Q: What is the target, and what is its site like?

A: It is a SprT-like domain-containing protein, possibly just one domain of it. The site is a largely hydrophobic surface of helices, with a short strand and adjoining loops.

Q: Here is the target sequence: MKEKSYNLFGSTWKIQFVDEVVGENDKWLFGETESPSRVITISTKKPDGSKLSKDEIELTVLHEIVHSIFQTGQYMSCDNDEPLVEWTARCLKALKEQHII

And here is the starting minibinder, 94 residues long: SEFKEKIKKVLKEEAPDDEKMQEFLASPYALGFMMTMKGIIMANEDEEYYEELKEVVEETLEKVKEEFKEGNEFEEKFINFLENLLEEIERRLQ

Structure prediction before any mutation:
Amino acid sequence: MKEKSYNLFGSTWKIQFVDEVVGENDKWLFGETESPSRVITISTKKPDGSKLSKDEIELTVLHEIVHSIFQTGQYMSCDNDEPLVEWTARCLKALKEQHII
Amino acid sequence: SEFKEKIKKVLKEEAPDDEKMQEFLASPYALGFMMTMKGIIMANEDEEYYEELKEVVEETLEKVKEEFKEGNEFEEKFINFLENLLEEIERRLQ
Repeated sequence: MKEKSYNLFGSTWKIQFVDEVVGENDKWLFGETESPSRVITISTKKPDGSKLSKDEIELTVLHEIVHSIFQTGQYMSCDNDEPLVEWTARCLKALKEQHII
Repeated sequence: SEFKEKIKKVLKEEAPDDEKMQEFLASPYALGFMMTMKGIIMANEDEEYYEELKEVVEETLEKVKEEFKEGNEFEEKFINFLENLLEEIERRLQ
């Protein structure tokens, strides 16, 4: 999958796609946002080797973009609220599918 | 308006059963929050949207402050988010 980039408040962020994102304690993750480096990394495969769907990947991309917004603004209490981040991402995806954004 | 109604419908359709999220959805802030997040994404793609985003953030911040109860951690973090965001928007608009 091709690397993407976007501009957020004057900073350039990179989105990269890898087989599997592994976080703390070797835990598999759908994706990860790294604020110091401004890099989002997205899994394309599950731990069992099967591929994630296009919809799952797109939702994860939006989820991590929401994290990047909160992290860029140093709004860590919102960044740490995973239900809020996920709900936001799902709403954004639905709005995009309806061509509102 | 039609645009806001479409957003309200999406907010409701995507809402989880989580009690905390249901309380947020019922608040006067949920629409403004989503319009703010949408506006950030659009303004990063097209700088013409920064003026519209500023208006959305200002209106949302006013509503949150009118309803604010001291000690409410959710409202405090939302106000902090909107105030910091407004500063960034104004810096971009100069």

How are its variants compared?

A: Each design makes substitutions in the incumbent, the best binder so far, and is ranked against it. All structures and binding effects are computational predictions, not experimental measurements.

Q: If you try Met37 to Val in the binder, what do you anticipate?

A: A predicted decline, so the starting design stays. Met37, in binder helix 3, reaches target Val66, Ile69, Phe70 and Thr88. Valine cannot be placed reliably, so its contacts are unknown, but its short, branched side chain probably cannot span that patch.

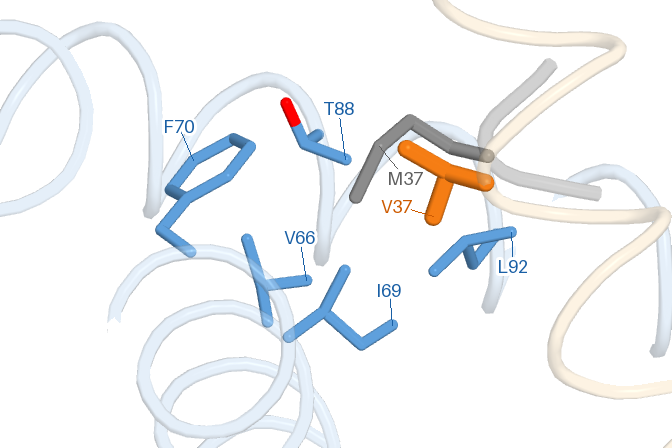
Met37 to Val, with the old side chain gray, the new one orange, and target residues Val66, Ile69, Phe70, Thr88 and Leu92 blue. Dashes in these pictures mark polar contacts in a single prediction; only those that persist from model to model count as bonds in the text.

Q: Evaluate Leu11 to Met against the incumbent.

A: It probably outperforms it by a wide margin, and becomes the incumbent. This helix 1 position keeps its packing and backbone hydrogen bond with target Trp87 but leaves target Cys91. Binder Leu25 now meets that tryptophan too. Flexible methionine may let the helices settle around the ring, though the contacts hardly explain so large a gain.

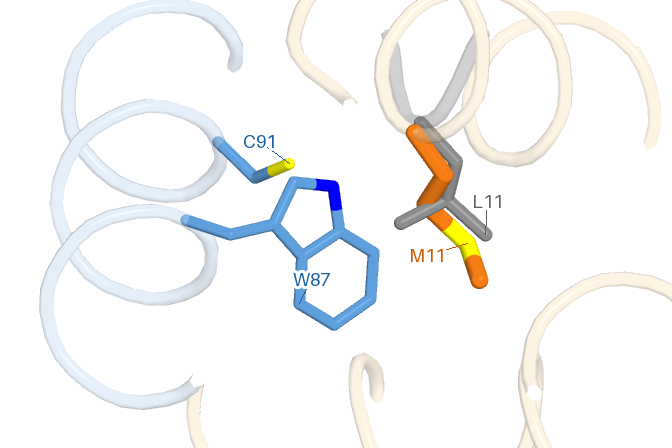
Leu11 to Met beside target Trp87 and Cys91.

Q: Do Met21 to Phe and Ile40 to Thr together reduce the binder's hold?

A: No, the predicted hold becomes firmer, and both carry forward. Phe21, in helix 2, keeps target Leu84 and Trp87 and adds Pro83. Thr40, in helix 3, keeps target Ile69 and adds Phe9, whose backbone also gains a hydrogen bond from binder Tyr50. This design alone cannot apportion the credit.

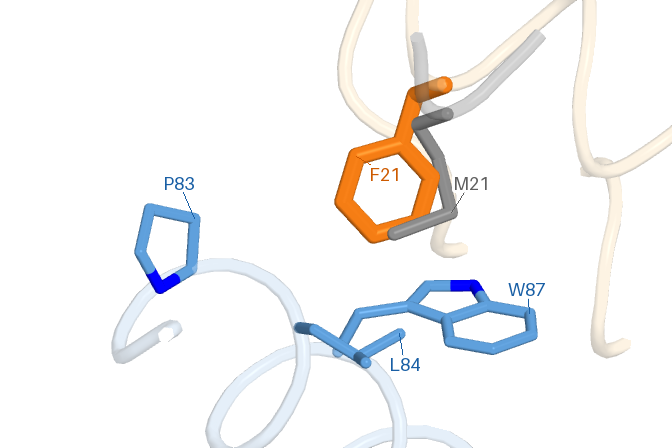
Met21 to Phe beside target Pro83, Leu84 and Trp87.

Q: Does binding survive Lys38 to Val intact?

A: Yes, and it is predicted to improve, making this the incumbent. In helix 3, lysine lies against target Ile100 and Ile101, while valine touches only the latter. Binder Phe3 and Met42 also gain contact with that isoleucine. A compact, uncharged side chain plausibly suits this greasy end of the target.

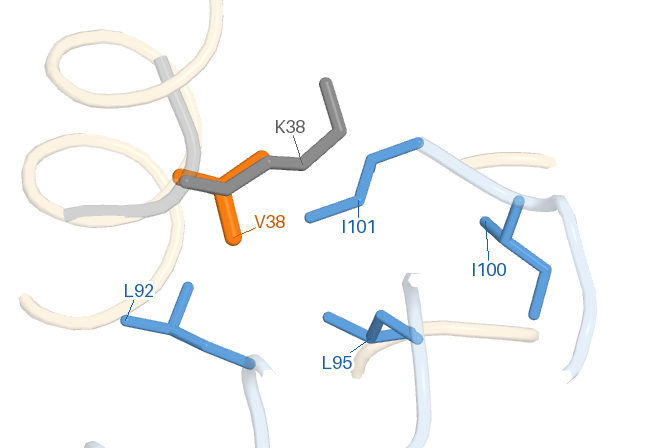
Lys38 to Val near target Leu92, Leu95, Ile100 and Ile101.

Q: Say what returning Phe21 to Met does to the interaction.

A: Nothing notable is predicted, so Phe21 stays. Both side chains rest on target Leu84 and Trp87, and a new salt bridge from binder Lys20 to target Asp81 brings no evident benefit. The aromatic ring seems dispensable here.

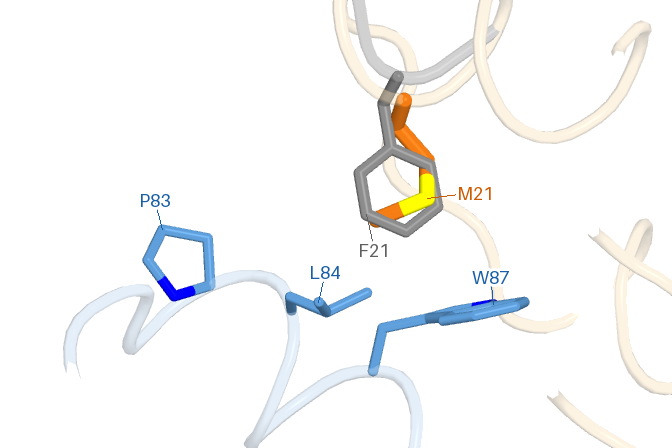
Phe21 to Met beside target Pro83, Leu84 and Trp87.

Q: What would you anticipate from Glu14 to Asp with Phe21 to Ile?

A: Essentially no change in predicted binding, and neither is kept. Glu14, in helix 1, leans on target Arg90 and Cys91, which the shorter aspartate only grazes. Ile21 retains target Trp87 and trades Leu84 for Pro83. Binder Phe33 leaves the tryptophan as binder Pro16 meets it, so the shifts may balance.

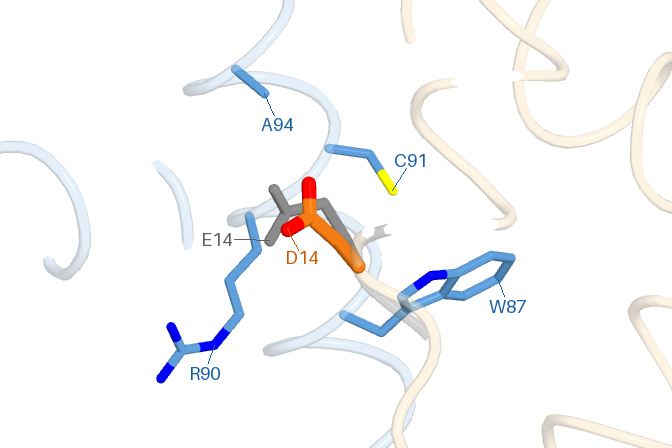
Glu14 to Asp near target Trp87, Arg90, Cys91 and Ala94.

Q: How does Glu14 to Gln compare with the incumbent?

A: It probably matches it, and Glu14 remains. Glutamine preserves the packing against target Arg90 and Cys91, which suggests that the negative charge contributes little despite the nearby arginine.

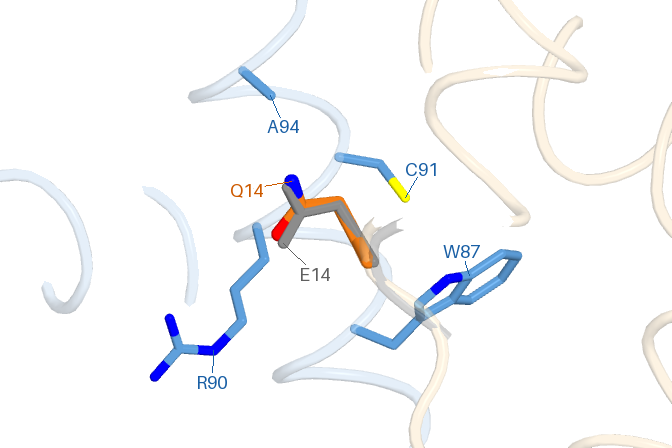
Glu14 to Gln near target Trp87, Arg90, Cys91 and Ala94.

Q: Do Asn44 to Met and Arg92 to Gln reduce the hold?

A: No, the modelled hold is firmer, and this becomes the incumbent. In helix 3, Asn44 hydrogen-bonds to the backbone of target Asn7, whereas Met44 nestles against target Tyr6, Leu8 and Ile65. In helix 5, Gln92 keeps arginine's contact with target Phe9 and adds a hydrogen bond to its backbone. The broader hydrophobic packing, the new bond or both could be responsible.

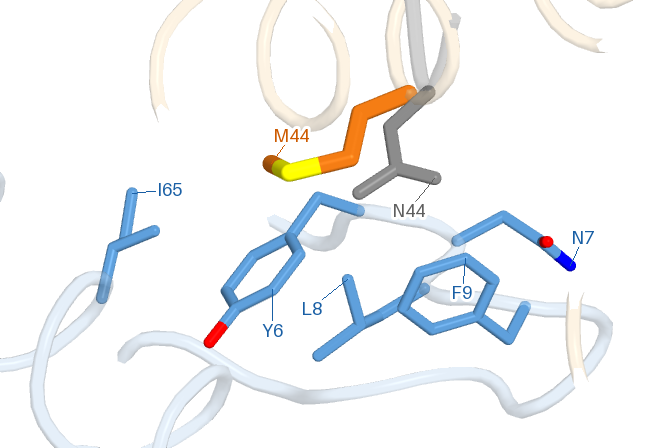
Asn44 to Met among target Tyr6, Asn7, Leu8, Phe9 and Ile65.

Q: Does binding survive Glu45 to Leu with Phe74 to Tyr intact?

A: No, it is predicted to weaken, and both are dropped. Glu45, in helix 3, forms a salt bridge with target Lys96, while leucine finds no lasting partner. Position 74, in helix 5, merely brushes the target, at Tyr75 before and Asp81 after. The lost charge pair is a plausible cause, but it is not isolated.

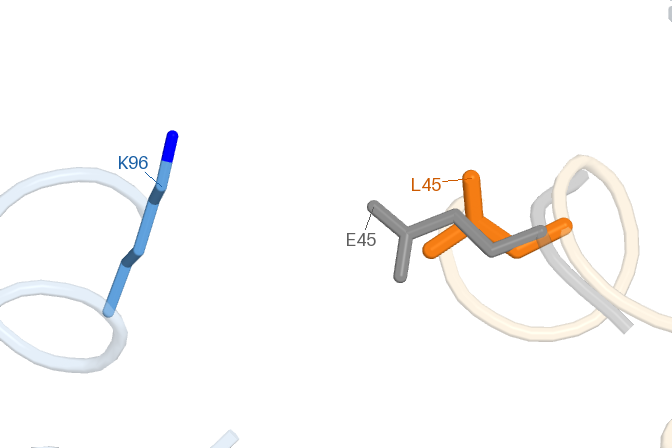
Glu45 to Leu near target Lys96.

Q: Say what Met11 to Phe and Ile41 to Gln do to the interaction.

A: They loosen the predicted interaction, so the incumbent stands. Phe11 keeps target Trp87 and adds Cys91, but binder Phe33 and Met34 lose the tryptophan. Gln41, in helix 3, still touches target Leu92, now offering it a polar amide. Either the disturbed packing or that polarity could be costly.

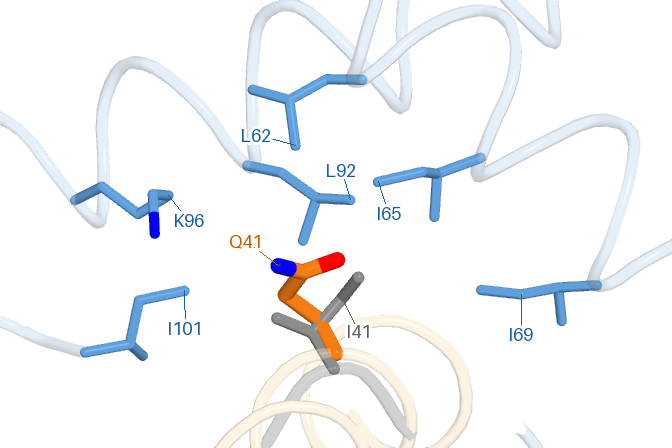
Ile41 to Gln among target Leu62, Ile65, Ile69, Leu92, Lys96 and Ile101.

Q: If you try Phe21 to Met in the present incumbent, what do you expect?

A: Essentially no change in computed binding, so Phe21 remains. Methionine again covers target Leu84 and Trp87 as phenylalanine does, and either hydrophobic side chain appears sufficient.

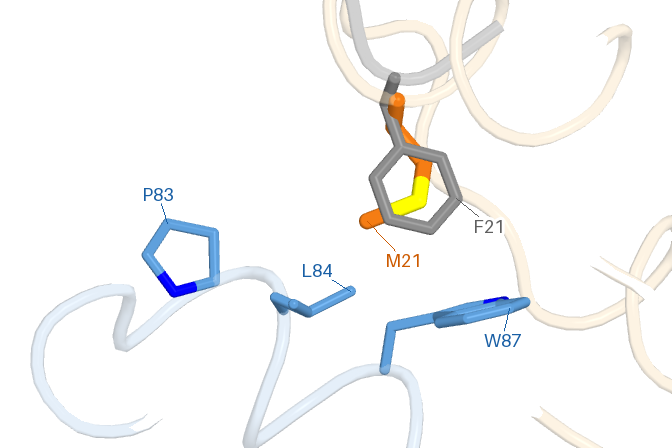
Phe21 to Met with target Pro83, Leu84 and Trp87.

Q: Evaluate Met11 to Tyr.

A: It probably matches the incumbent, which keeps Met11. Tyrosine preserves both the packing and the backbone hydrogen bond with target Trp87. There is apparently room for a ring, though no advantage to one.

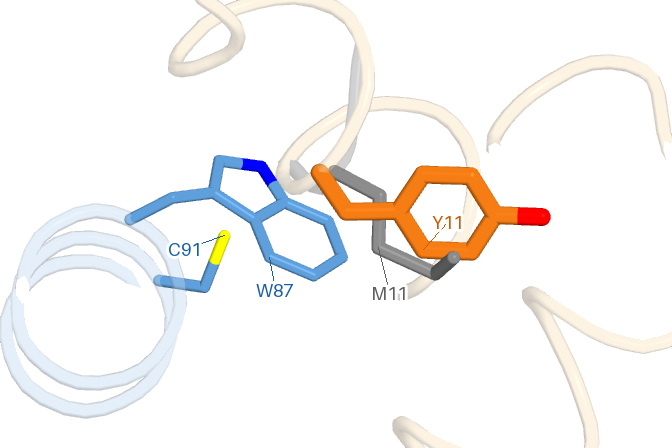
Met11 to Tyr beside target Trp87 and Cys91.

Q: Does Lys77 to Phe with Gln92 to Tyr reduce the hold?

A: Yes, the predicted hold is reduced, and neither carries forward. In helix 5, Phe77 presses on target Tyr75 and Ser77, which lysine only skims. Tyr92 touches target Phe9 and Gly10 but lacks glutamine's hydrogen bond. More contact need not mean a better fit, though which substitution hurts is unresolved.

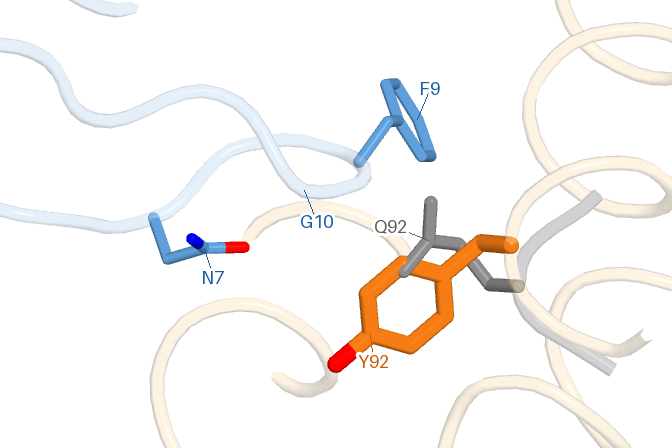
Gln92 to Tyr near target Asn7, Phe9 and Gly10.

Q: Does binding survive Thr40 to Phe and Ile89 to Tyr intact?

A: No, it is predicted to weaken greatly, and the incumbent stays. Phe40 adds target Leu8 to threonine's partners, Phe9 and Ile69. Tyr89, in helix 5, meets the same phenylalanine as isoleucine does. Meanwhile binder Met44 loses target Leu8, binder Met42 loses target Ile101, and binder Gln92 loses its hydrogen bond. Two added rings around target Phe9 may crowd their neighbours out of place.

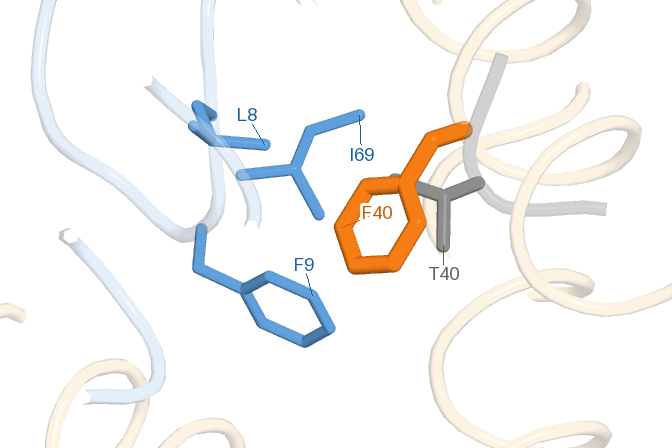
Thr40 to Phe beside target Leu8, Phe9 and Ile69.

Q: Say what Met37 to Leu with Thr40 to Ile does.

A: Nothing notable; the modelled interaction holds, and neither is adopted. Leu37 loses target Val66 but keeps Ile69, Phe70 and Thr88, perhaps because it reaches further than valine. Ile40 touches target Phe9 and Ile69 just as threonine does, so the hydroxyl seems unnecessary, at least in this pairing.

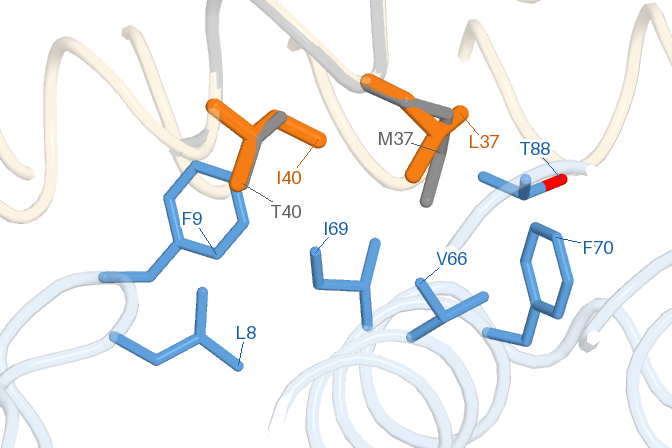
Met37 to Leu and Thr40 to Ile among target Leu8, Phe9, Val66, Ile69, Phe70 and Thr88.

Q: What would you anticipate from Tyr50 to Leu?

A: Essentially unchanged predicted binding, so Tyr50 stays. Leucine, in helix 4, still lies against target Phe9, but the hydrogen bonds from binder positions 50 and 92 to that residue's backbone both disappear. Covering the phenylalanine may matter more than those bonds.

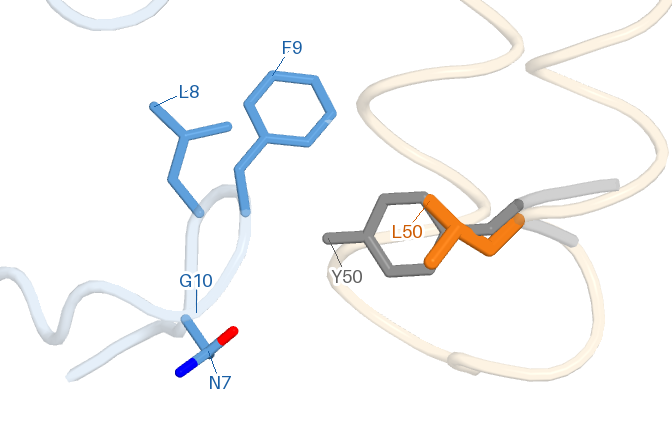
Tyr50 to Leu near target Asn7, Leu8, Phe9 and Gly10.

Q: How does Phe78 to Tyr with Asn84 to Ser compare with the incumbent?

A: It probably underperforms, and both helix 5 substitutions are set aside. Tyr78 keeps phenylalanine's contact with target Tyr75. Ser84 still touches target Gly73 but lacks asparagine's hydrogen bond to its backbone. Serine may be too short, or the hydroxyl at binder position 78 may fit poorly.

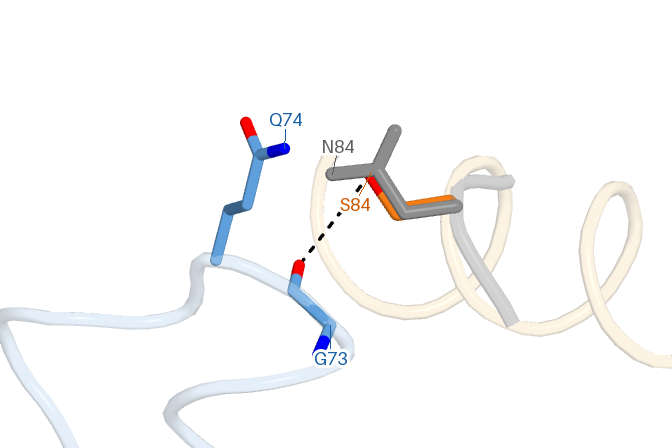
Asn84 to Ser beside target Gly73 and Gln74.

Q: Do Ile41 to Val and Asn80 to Tyr reduce the hold?

A: No, the predicted hold is about the same, and the incumbent remains. Val41 maintains the nonpolar contact with target Leu92. In helix 5, Asn80 scarcely reaches target Gly73 and Gln74, whereas Tyr80 rests against that glutamine and hydrogen-bonds to it. Both substitutions may be neutral, or their effects may cancel.

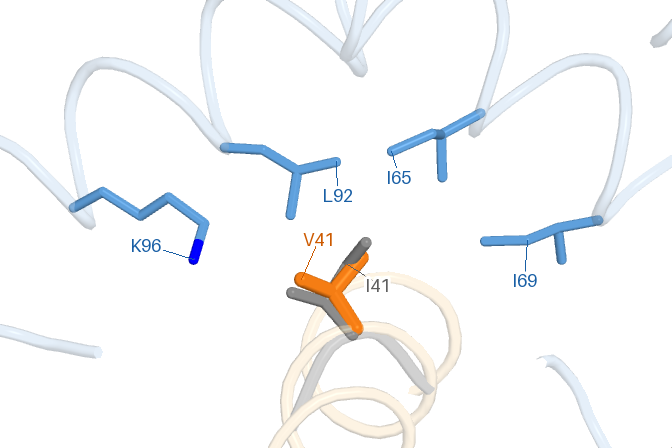
Ile41 to Val among target Ile65, Ile69, Leu92 and Lys96.

Q: Which design is best overall?

A: The one carrying Leu11 to Met, Met21 to Phe, Lys38 to Val, Ile40 to Thr, Asn44 to Met and Arg92 to Gln. It ranks far above the start in predicted binding, with a confidently modelled interface. Its sequence is: SEFKEKIKKVMKEEAPDDEKFQEFLASPYALGFMMTMVGTIMAMEDEEYYEELKEVVEETLEKVKEEFKEGNEFEEKFINFLENLLEEIERQLQ

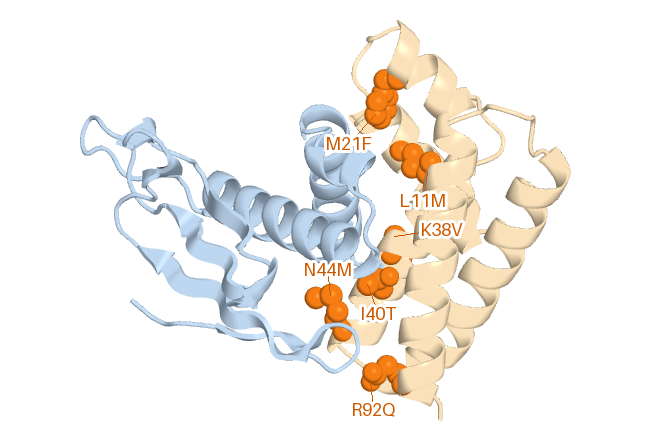
The final complex, with the target pale blue, the binder pale orange, and side chains that differ from the start as orange spheres.

Q: What does this target want from a binder?

A: The predictions favor well-fitted hydrophobic coverage. Binder positions 11, 21, 24, 33 and 34 surround target Trp87. Position 11 prefers methionine to leucine and accepts tyrosine, while 21 takes phenylalanine or methionine. Binder position 37 favors the reach of methionine, or perhaps leucine, toward target Ile69 and Phe70, and 38 favors valine over lysine beside target Ile101.

Around target Leu8 and Phe9, they favor a modest side chain at binder position 40 and the pairing of binder Met44 with Gln92. Binder Phe78 and Phe81 cover target Tyr75, and positions 14 and 50 allow some latitude.

They argue against valine at binder position 37 and, most strongly, against adding rings at 40 and 89 together. Paired substitutions also suggest, less certainly, avoiding rings at both 77 and 92, keeping 41 nonpolar, and preserving binder Glu45's salt bridge and binder Asn84's hydrogen bond.